Substitutions in a nanobody against a nuclear transport factor 2 family protein

The target was a nuclear transport factor 2 family protein from Bacteroidota.

Target sequence: MNMYKTESEKIQEVIELYFTGLYKGKKELLEEAFHQKMQLFGDINGEPYYREVGDFLDGVAKRESPESLGEDFRMKILSLEILGNIAVTKLHVPMFEFNYFDYLLLHKINGKWTVVSKSFIHFEN

Starting nanobody, numbered sequentially along the chain: QLQLVESGGGLVQAGGSMRLSCAASRNIDSFLTGWHRQAPGKQRELVAKIYYDKIDYADSVKGRFTISRDNTKNTVYLQMNSLKVEDTAVYYCAAVDPSEERYYWGQGTQVTVSS

All structures and outcomes were computed predictions, and none was confirmed by experiment.

(1) Tyr51Pro/Glu100His was made in the starting design, the first incumbent. In CDR2, Tyr51 hydrogen-bonded to target Asn45 and His122 and lay against Phe98 and Glu124; in CDR3, Glu100 made a backbone hydrogen bond to target Arg63. The variant's predicted affinity sank far below the incumbent's. No reliable binding pose emerged. Proline restricts the backbone and may have distorted CDR2, although its effect could not be separated from that of the histidine.

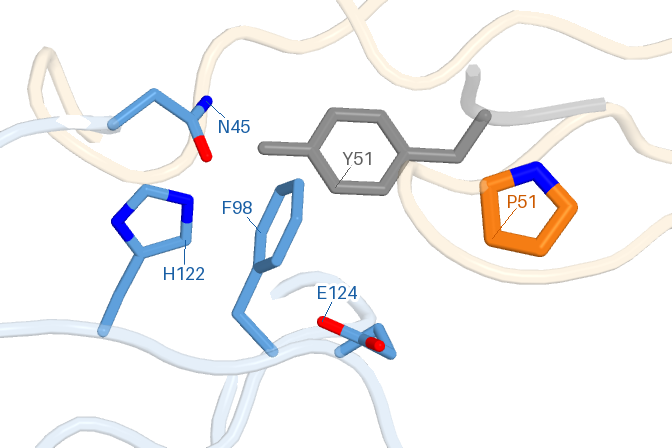
Tyr51Pro is overlaid on the earlier pose near target Asn45, Phe98, His122 and Glu124, with the old side chain gray, the new one orange and target residues blue. In every panel, a dashed line is a polar contact in that particular model; the description keeps to bonds found in a majority of the models.

(2) Ser30Asn/Tyr51Phe changed a CDR1 serine with no stable target contact and removed the hydroxyl from Tyr51. This variant was predicted to lose much of its affinity. It could not be placed on the target with confidence. Losing the hydrogen bonds to target Asn45 and His122 may have mattered in this background, or the new asparagine may have disturbed CDR1.

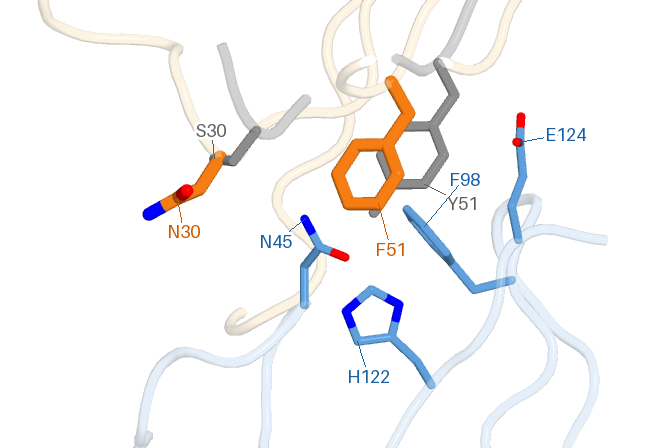
Ser30Asn/Tyr51Phe is shown with target Asn45, Phe98, His122 and Glu124.

(3) Ser99Leu/Glu101Trp altered CDR3. Ser99 rested on target Tyr49, while Glu101 held target Arg63 by a salt bridge and a backbone hydrogen bond and touched Met95, Phe96 and Tyr100. Once both substitutions were in the sequence, computed affinity was lower. Leu99 shifted to target Ile44 and Glu47. Trp101 added contacts with target Phe56 and Phe120 and a hydrogen bond to Tyr100, but lost both polar links to Arg63. Binder Tyr52, Val96 and Pro98 also lost contacts, suggesting that the added bulk displaced neighbouring parts of the interface.

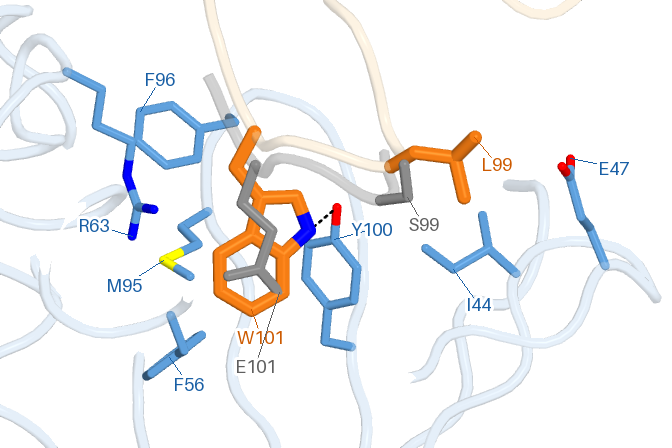
Ser99Leu/Glu101Trp is shown with target Ile44, Glu47, Phe56, Arg63, Met95, Phe96 and Tyr100.

(4) Tyr51Leu/Lys54Gln replaced two CDR2 residues that both leaned on target Glu124. Predicted binding went down sharply. The pose was too uncertain for contacts to explain the loss, though giving up the tyrosine's hydrogen bonds together with a positive charge near Glu124 may have been costly.

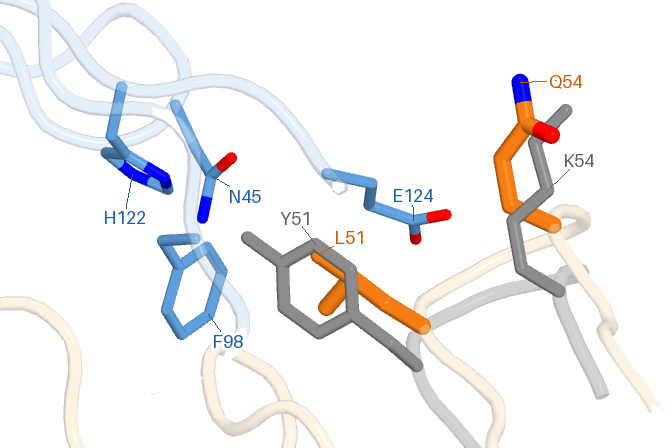
Tyr51Leu/Lys54Gln is shown with target Asn45, Phe98, His122 and Glu124.

(5) Tyr52Thr/Tyr103Leu removed two aromatic rings. Tyr52 in CDR2 touched target Asn45, and Tyr103 in CDR3 lay across target Leu69, Phe96 and Glu97, hydrogen-bonding to the last. Modelling suggested that the binder lost much of its affinity. No dependable complex was obtained. The smaller side chains probably covered less surface, and leucine could not supply the hydrogen bond.

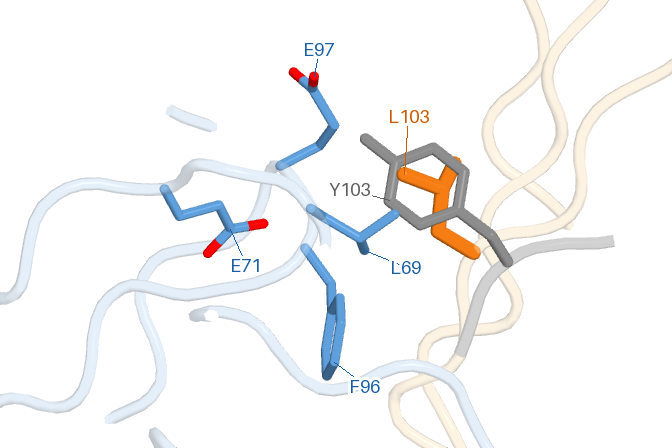
Tyr103Leu is shown with target Leu69, Glu71, Phe96 and Glu97.

(6) Leu32Tyr/Ser99Phe introduced rings in place of CDR1 Leu32, which sat against target Glu97 and Phe98, and Ser99, beside target Tyr49. The variant's computed affinity fell far below the incumbent's. Its position on the target was unresolved. Crowding was a plausible cause, as with leucine at position 99, but either ring could have been responsible.

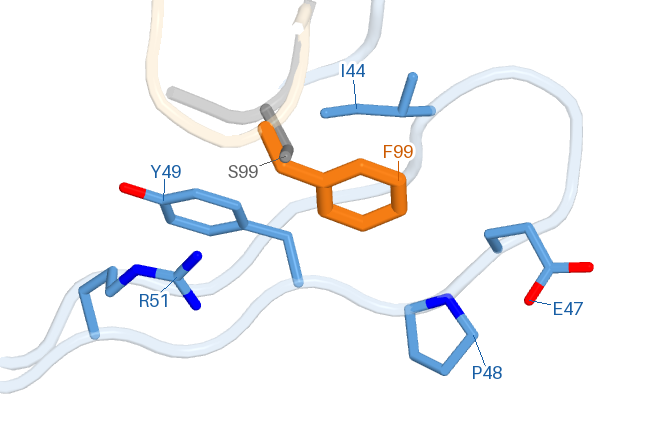
Ser99Phe is shown with target Ile44, Glu47, Pro48, Tyr49 and Arg51.

(7) Leu32Ile/Lys49Arg changed the leucine contacting target Glu97 and Phe98 and the CDR2 lysine that formed a salt bridge with Glu97. The variant lost a great deal of predicted affinity. It had no trustworthy pose. Because hydrophobicity and charge were conserved, the result suggested that side-chain shape mattered at one or both sites.

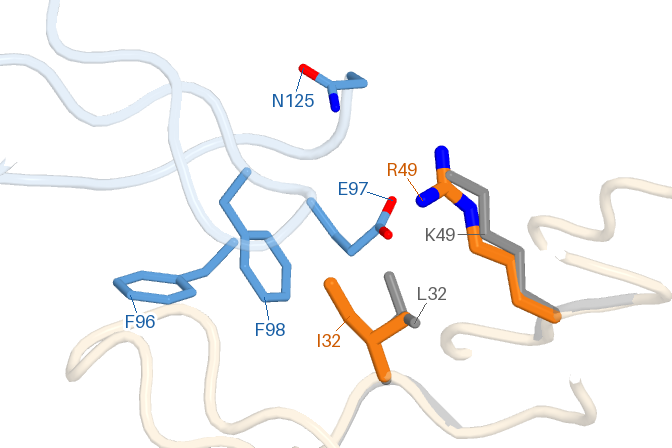
Leu32Ile/Lys49Arg is overlaid on the earlier pose with target Phe96, Glu97, Phe98 and Asn125.

(8) Asp29Val/Ser99Ala replaced a CDR1 aspartate lacking any steady target contact and the serine next to target Tyr49. With these substitutions in place, predicted affinity was higher, and the variant became the incumbent. Ala99 kept the contact with target Tyr49 and added Ile44, whereas Val29 found no lasting partner. A small nonpolar side chain probably suited these hydrophobic strand residues, although an indirect contribution from Val29 remained possible.

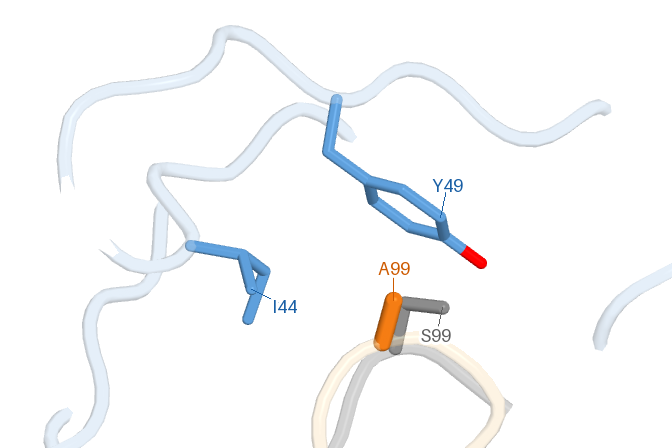
Ser99Ala is shown with target Ile44 and Tyr49.

(9) Lys54Tyr/Glu100Tyr exchanged the lysine resting on target Glu124 and a glutamate that now only grazed target Arg51 and Arg63. Modelled binding went down. Tyr54 stayed against target Glu124 and hydrogen-bonded to the backbone of Asn125, and the binder's new Tyr100 met target Arg51. Each substitution removed a charge opposite to that of the nearby target surface, which may have outweighed the added contacts.

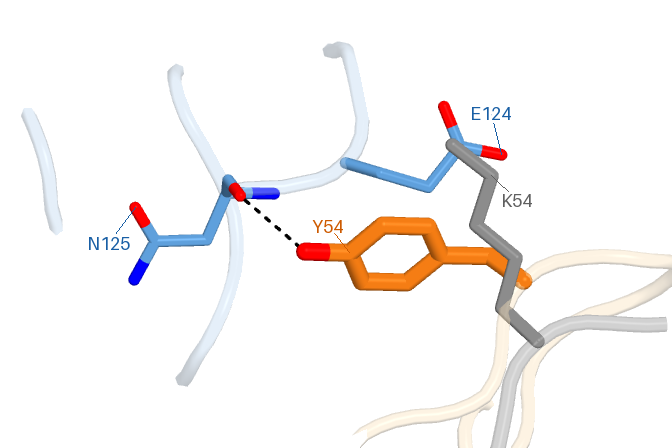
Lys54Tyr is shown with target Glu124 and Asn125.

(10) Ser30Gly/Tyr52Phe altered Ser30, still without a stable partner, and Tyr52, which only brushed target Asn45 in the incumbent. Modelling suggested that the binder gained affinity, and both substitutions were carried forward. Phe52 settled against target Asn45, and Gly30 touched it lightly. Trimming the hydroxyl and the serine side chain may have let both loops approach more closely, but neither change was tested alone.

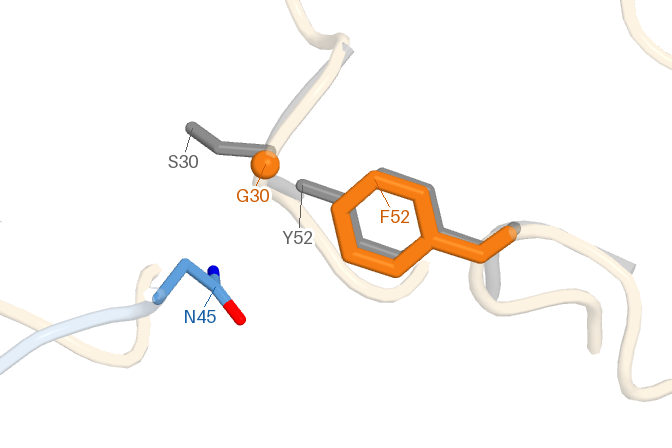
Ser30Gly/Tyr52Phe is shown with target Asn45.

(11) Leu32Asp/Pro98Val replaced the leucine beside target Glu97 and Phe98, and a CDR3 proline that nestled among target Ile44, Phe98 and His122 with a backbone hydrogen bond to Tyr100. The variant's expected affinity dropped far below the incumbent's. No convincing pose was found. Aspartate may have been repelled by target Glu97, and losing proline may have loosened CDR3.

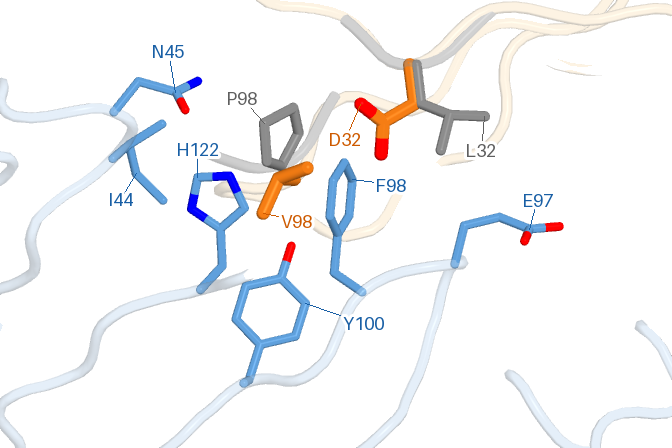
Leu32Asp/Pro98Val is overlaid on the earlier pose with target Ile44, Asn45, Glu97, Phe98, Tyr100 and His122.

(12) Glu101Ser/Tyr103Lys changed the glutamate bridging to target Arg63 and the tyrosine spanning target Leu69, Phe96 and Glu97. The variant was predicted to lose affinity. Ser101 kept the backbone hydrogen bond to target Arg63 and bonded to Tyr100, but gave up the salt bridge and the Met95 contact. Lys103 formed a salt bridge with target Glu97 but left Phe96, and Ala99 gained a backbone hydrogen bond to target Tyr49. The new polar links apparently did not repay the lost packing and Arg63 pairing.

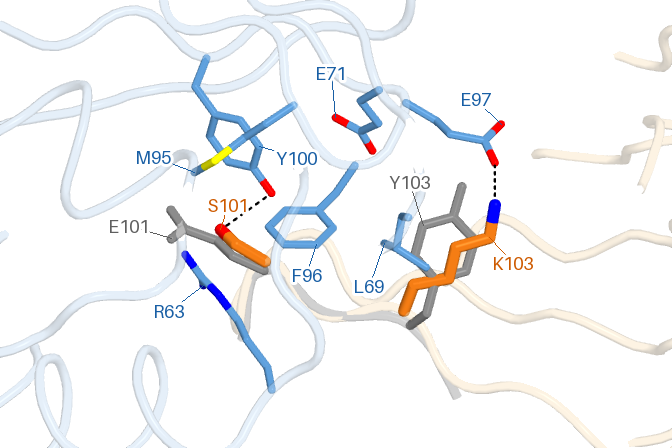
Glu101Ser/Tyr103Lys is shown with target Arg63, Leu69, Met95, Phe96, Glu97 and Tyr100.

(13) Leu32Lys/Phe52Leu replaced the leucine on target Glu97 and Phe98 and the ring on target Asn45. Once both were present, computed affinity was lower. Lys32 retained the packing, formed salt bridges with target Glu97 and Glu124, and hydrogen-bonded to the Glu97 backbone, while Leu52 scarcely reached target Asn45. The looser fit at position 52, or the cost of stripping water from lysine, may have outweighed those bonds.

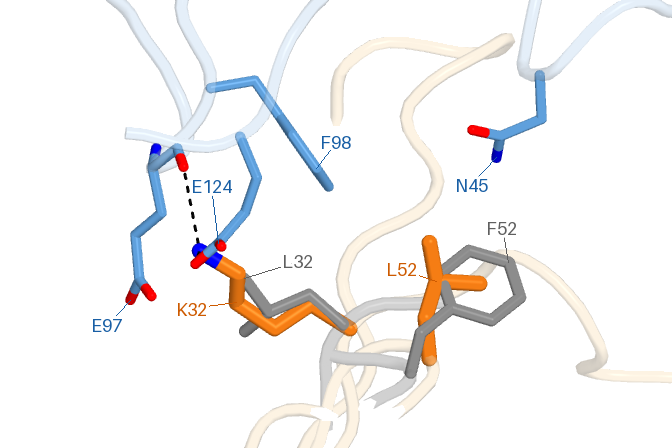
Leu32Lys/Phe52Leu is shown with target Asn45, Glu97, Phe98 and Glu124.

(14) Tyr51Val/Glu101Gln removed the tyrosine bonded to target Asn45 and His122 and neutralised the glutamate paired with target Arg63. Predicted binding went up, making this variant the incumbent. Val51 touched only target Glu124, which binder Phe52 now also reached. Gln101 lost the salt bridge and the target Met95 contact but kept the backbone hydrogen bond to Arg63 and the packing against Phe96 and Tyr100. A neutral amide may have been easier to bury among aromatic rings. Tyr51 was evidently dispensable here; valine's compact shape, the accompanying glutamine or the new Phe52 background could explain the contrast with earlier replacements.

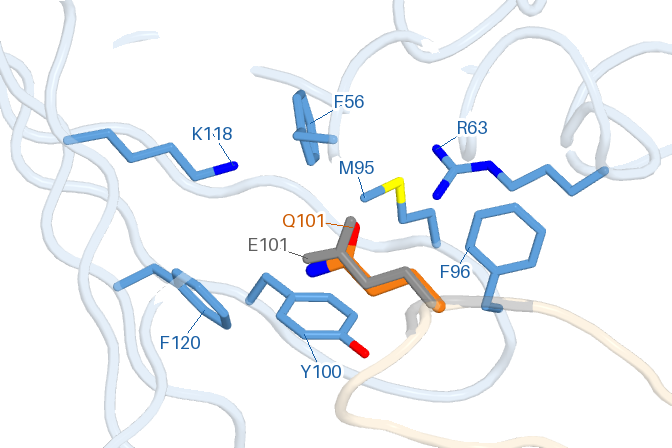
Glu101Gln is shown with target Phe56, Arg63, Met95, Phe96, Tyr100, Lys118 and Phe120.

(15) Glu100Asp/Gln101Ile shortened Glu100, by now in a salt bridge with target Arg51, and replaced the glutamine contacting target Arg63, Phe96 and Tyr100. Modelling indicated a large loss of affinity. The complex was too uncertain to yield contacts. Aspartate may have fallen short of target Arg51, or branched isoleucine may have fitted poorly in the glutamine's place.

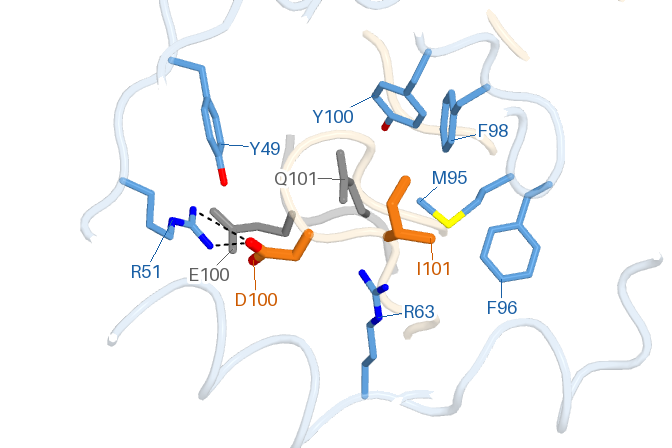
Glu100Asp/Gln101Ile is shown with target Tyr49, Arg51, Arg63, Phe96 and Tyr100.

(16) Lys49Asp/Val96Ile reversed the charge paired with target Glu97 and enlarged a CDR3 valine lying on target Phe96 and Phe98. The variant's predicted affinity sank far below the incumbent's. Asp49 had no stable contact, and binder Tyr103 lost its hydrogen bond to target Glu97. Ile96 kept the valine's contacts and also touched Glu97, while Gln101 gained a hydrogen bond to target Arg63. Disruption of the polar network around Glu97 was the likeliest cause, and both substitutions could have contributed.

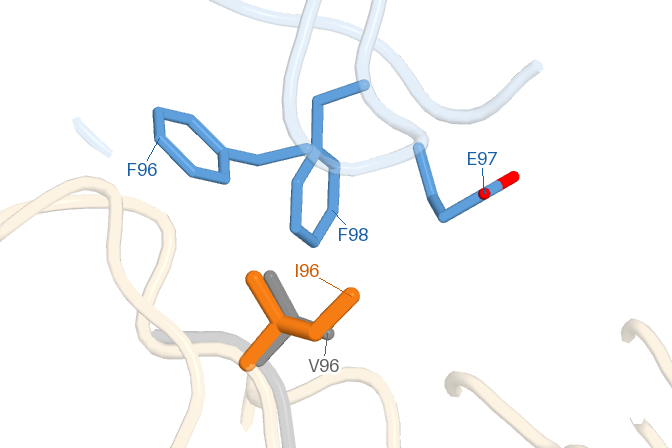
Val96Ile is shown with target Phe96, Glu97 and Phe98.

(17) Leu32Arg/Arg102Leu replaced the leucine against target Glu97 and Phe98 and a CDR3 arginine lying along target Arg63. The variant lost much of its computed affinity. Both new residues kept those contacts, and Arg32 added a salt bridge with target Glu97. Binder Gln101 traded its backbone hydrogen bond to target Arg63 for packing and a side-chain bond. That rearrangement, or burial of a large charged group at position 32, may have caused the loss.

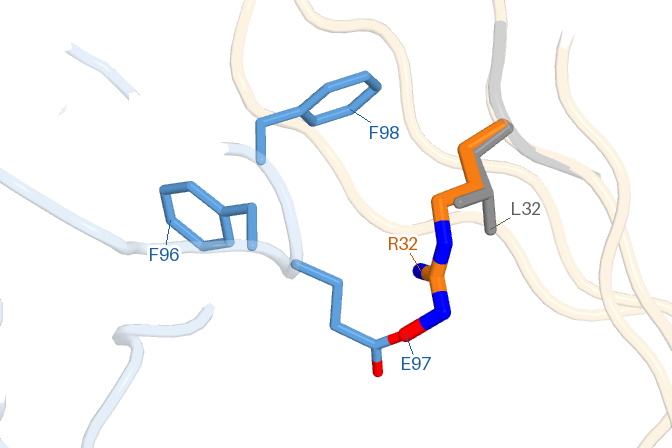
Leu32Arg is shown with target Phe96, Glu97 and Phe98.

The best design overall was variant 14, carrying Asp29Val/Ser30Gly/Tyr51Val/Tyr52Phe/Ser99Ala/Glu101Gln. Its interface was modelled with confidence, and its predicted binding was far stronger than that of the starting nanobody.

Final sequence: QLQLVESGGGLVQAGGSMRLSCAASRNIVGFLTGWHRQAPGKQRELVAKIVFDKIDYADSVKGRFTISRDNTKNTVYLQMNSLKVEDTAVYYCAAVDPAEQRYYWGQGTQVTVSS

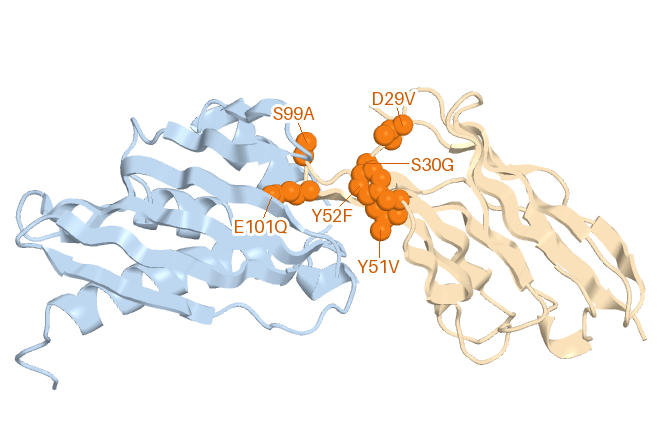
The final complex is shown with the target pale blue, the binder pale orange and side chains differing from the start as orange spheres.

The predictions favoured a binder that surrounded target Phe96, Glu97 and Phe98 with leucine at 32, lysine at 49, valine at 96, proline at 98 and tyrosine at 103, combining nonpolar packing with a salt bridge and a hydrogen bond to Glu97. Elsewhere in CDR3, they favoured small Ala99 against target Ile44 and Tyr49, acidic Glu100 facing target Arg51, and neutral Gln101 with its backbone bond to target Arg63, flanked by Arg102. In CDR2, compact Val51, aromatic Phe52 and basic Lys54 met target Glu124, with the ring also covering Asn45. Framework Trp105, never varied, hydrogen-bonded to target Glu64.

Because substitutions came in pairs, these preferences remained inferences. The predictions disfavoured variants with bulk at 99, an acid at 49, or replacements of Leu32, Pro98 or Tyr103, and extra salt bridges or hydrogen bonds did not by themselves ensure stronger predicted binding.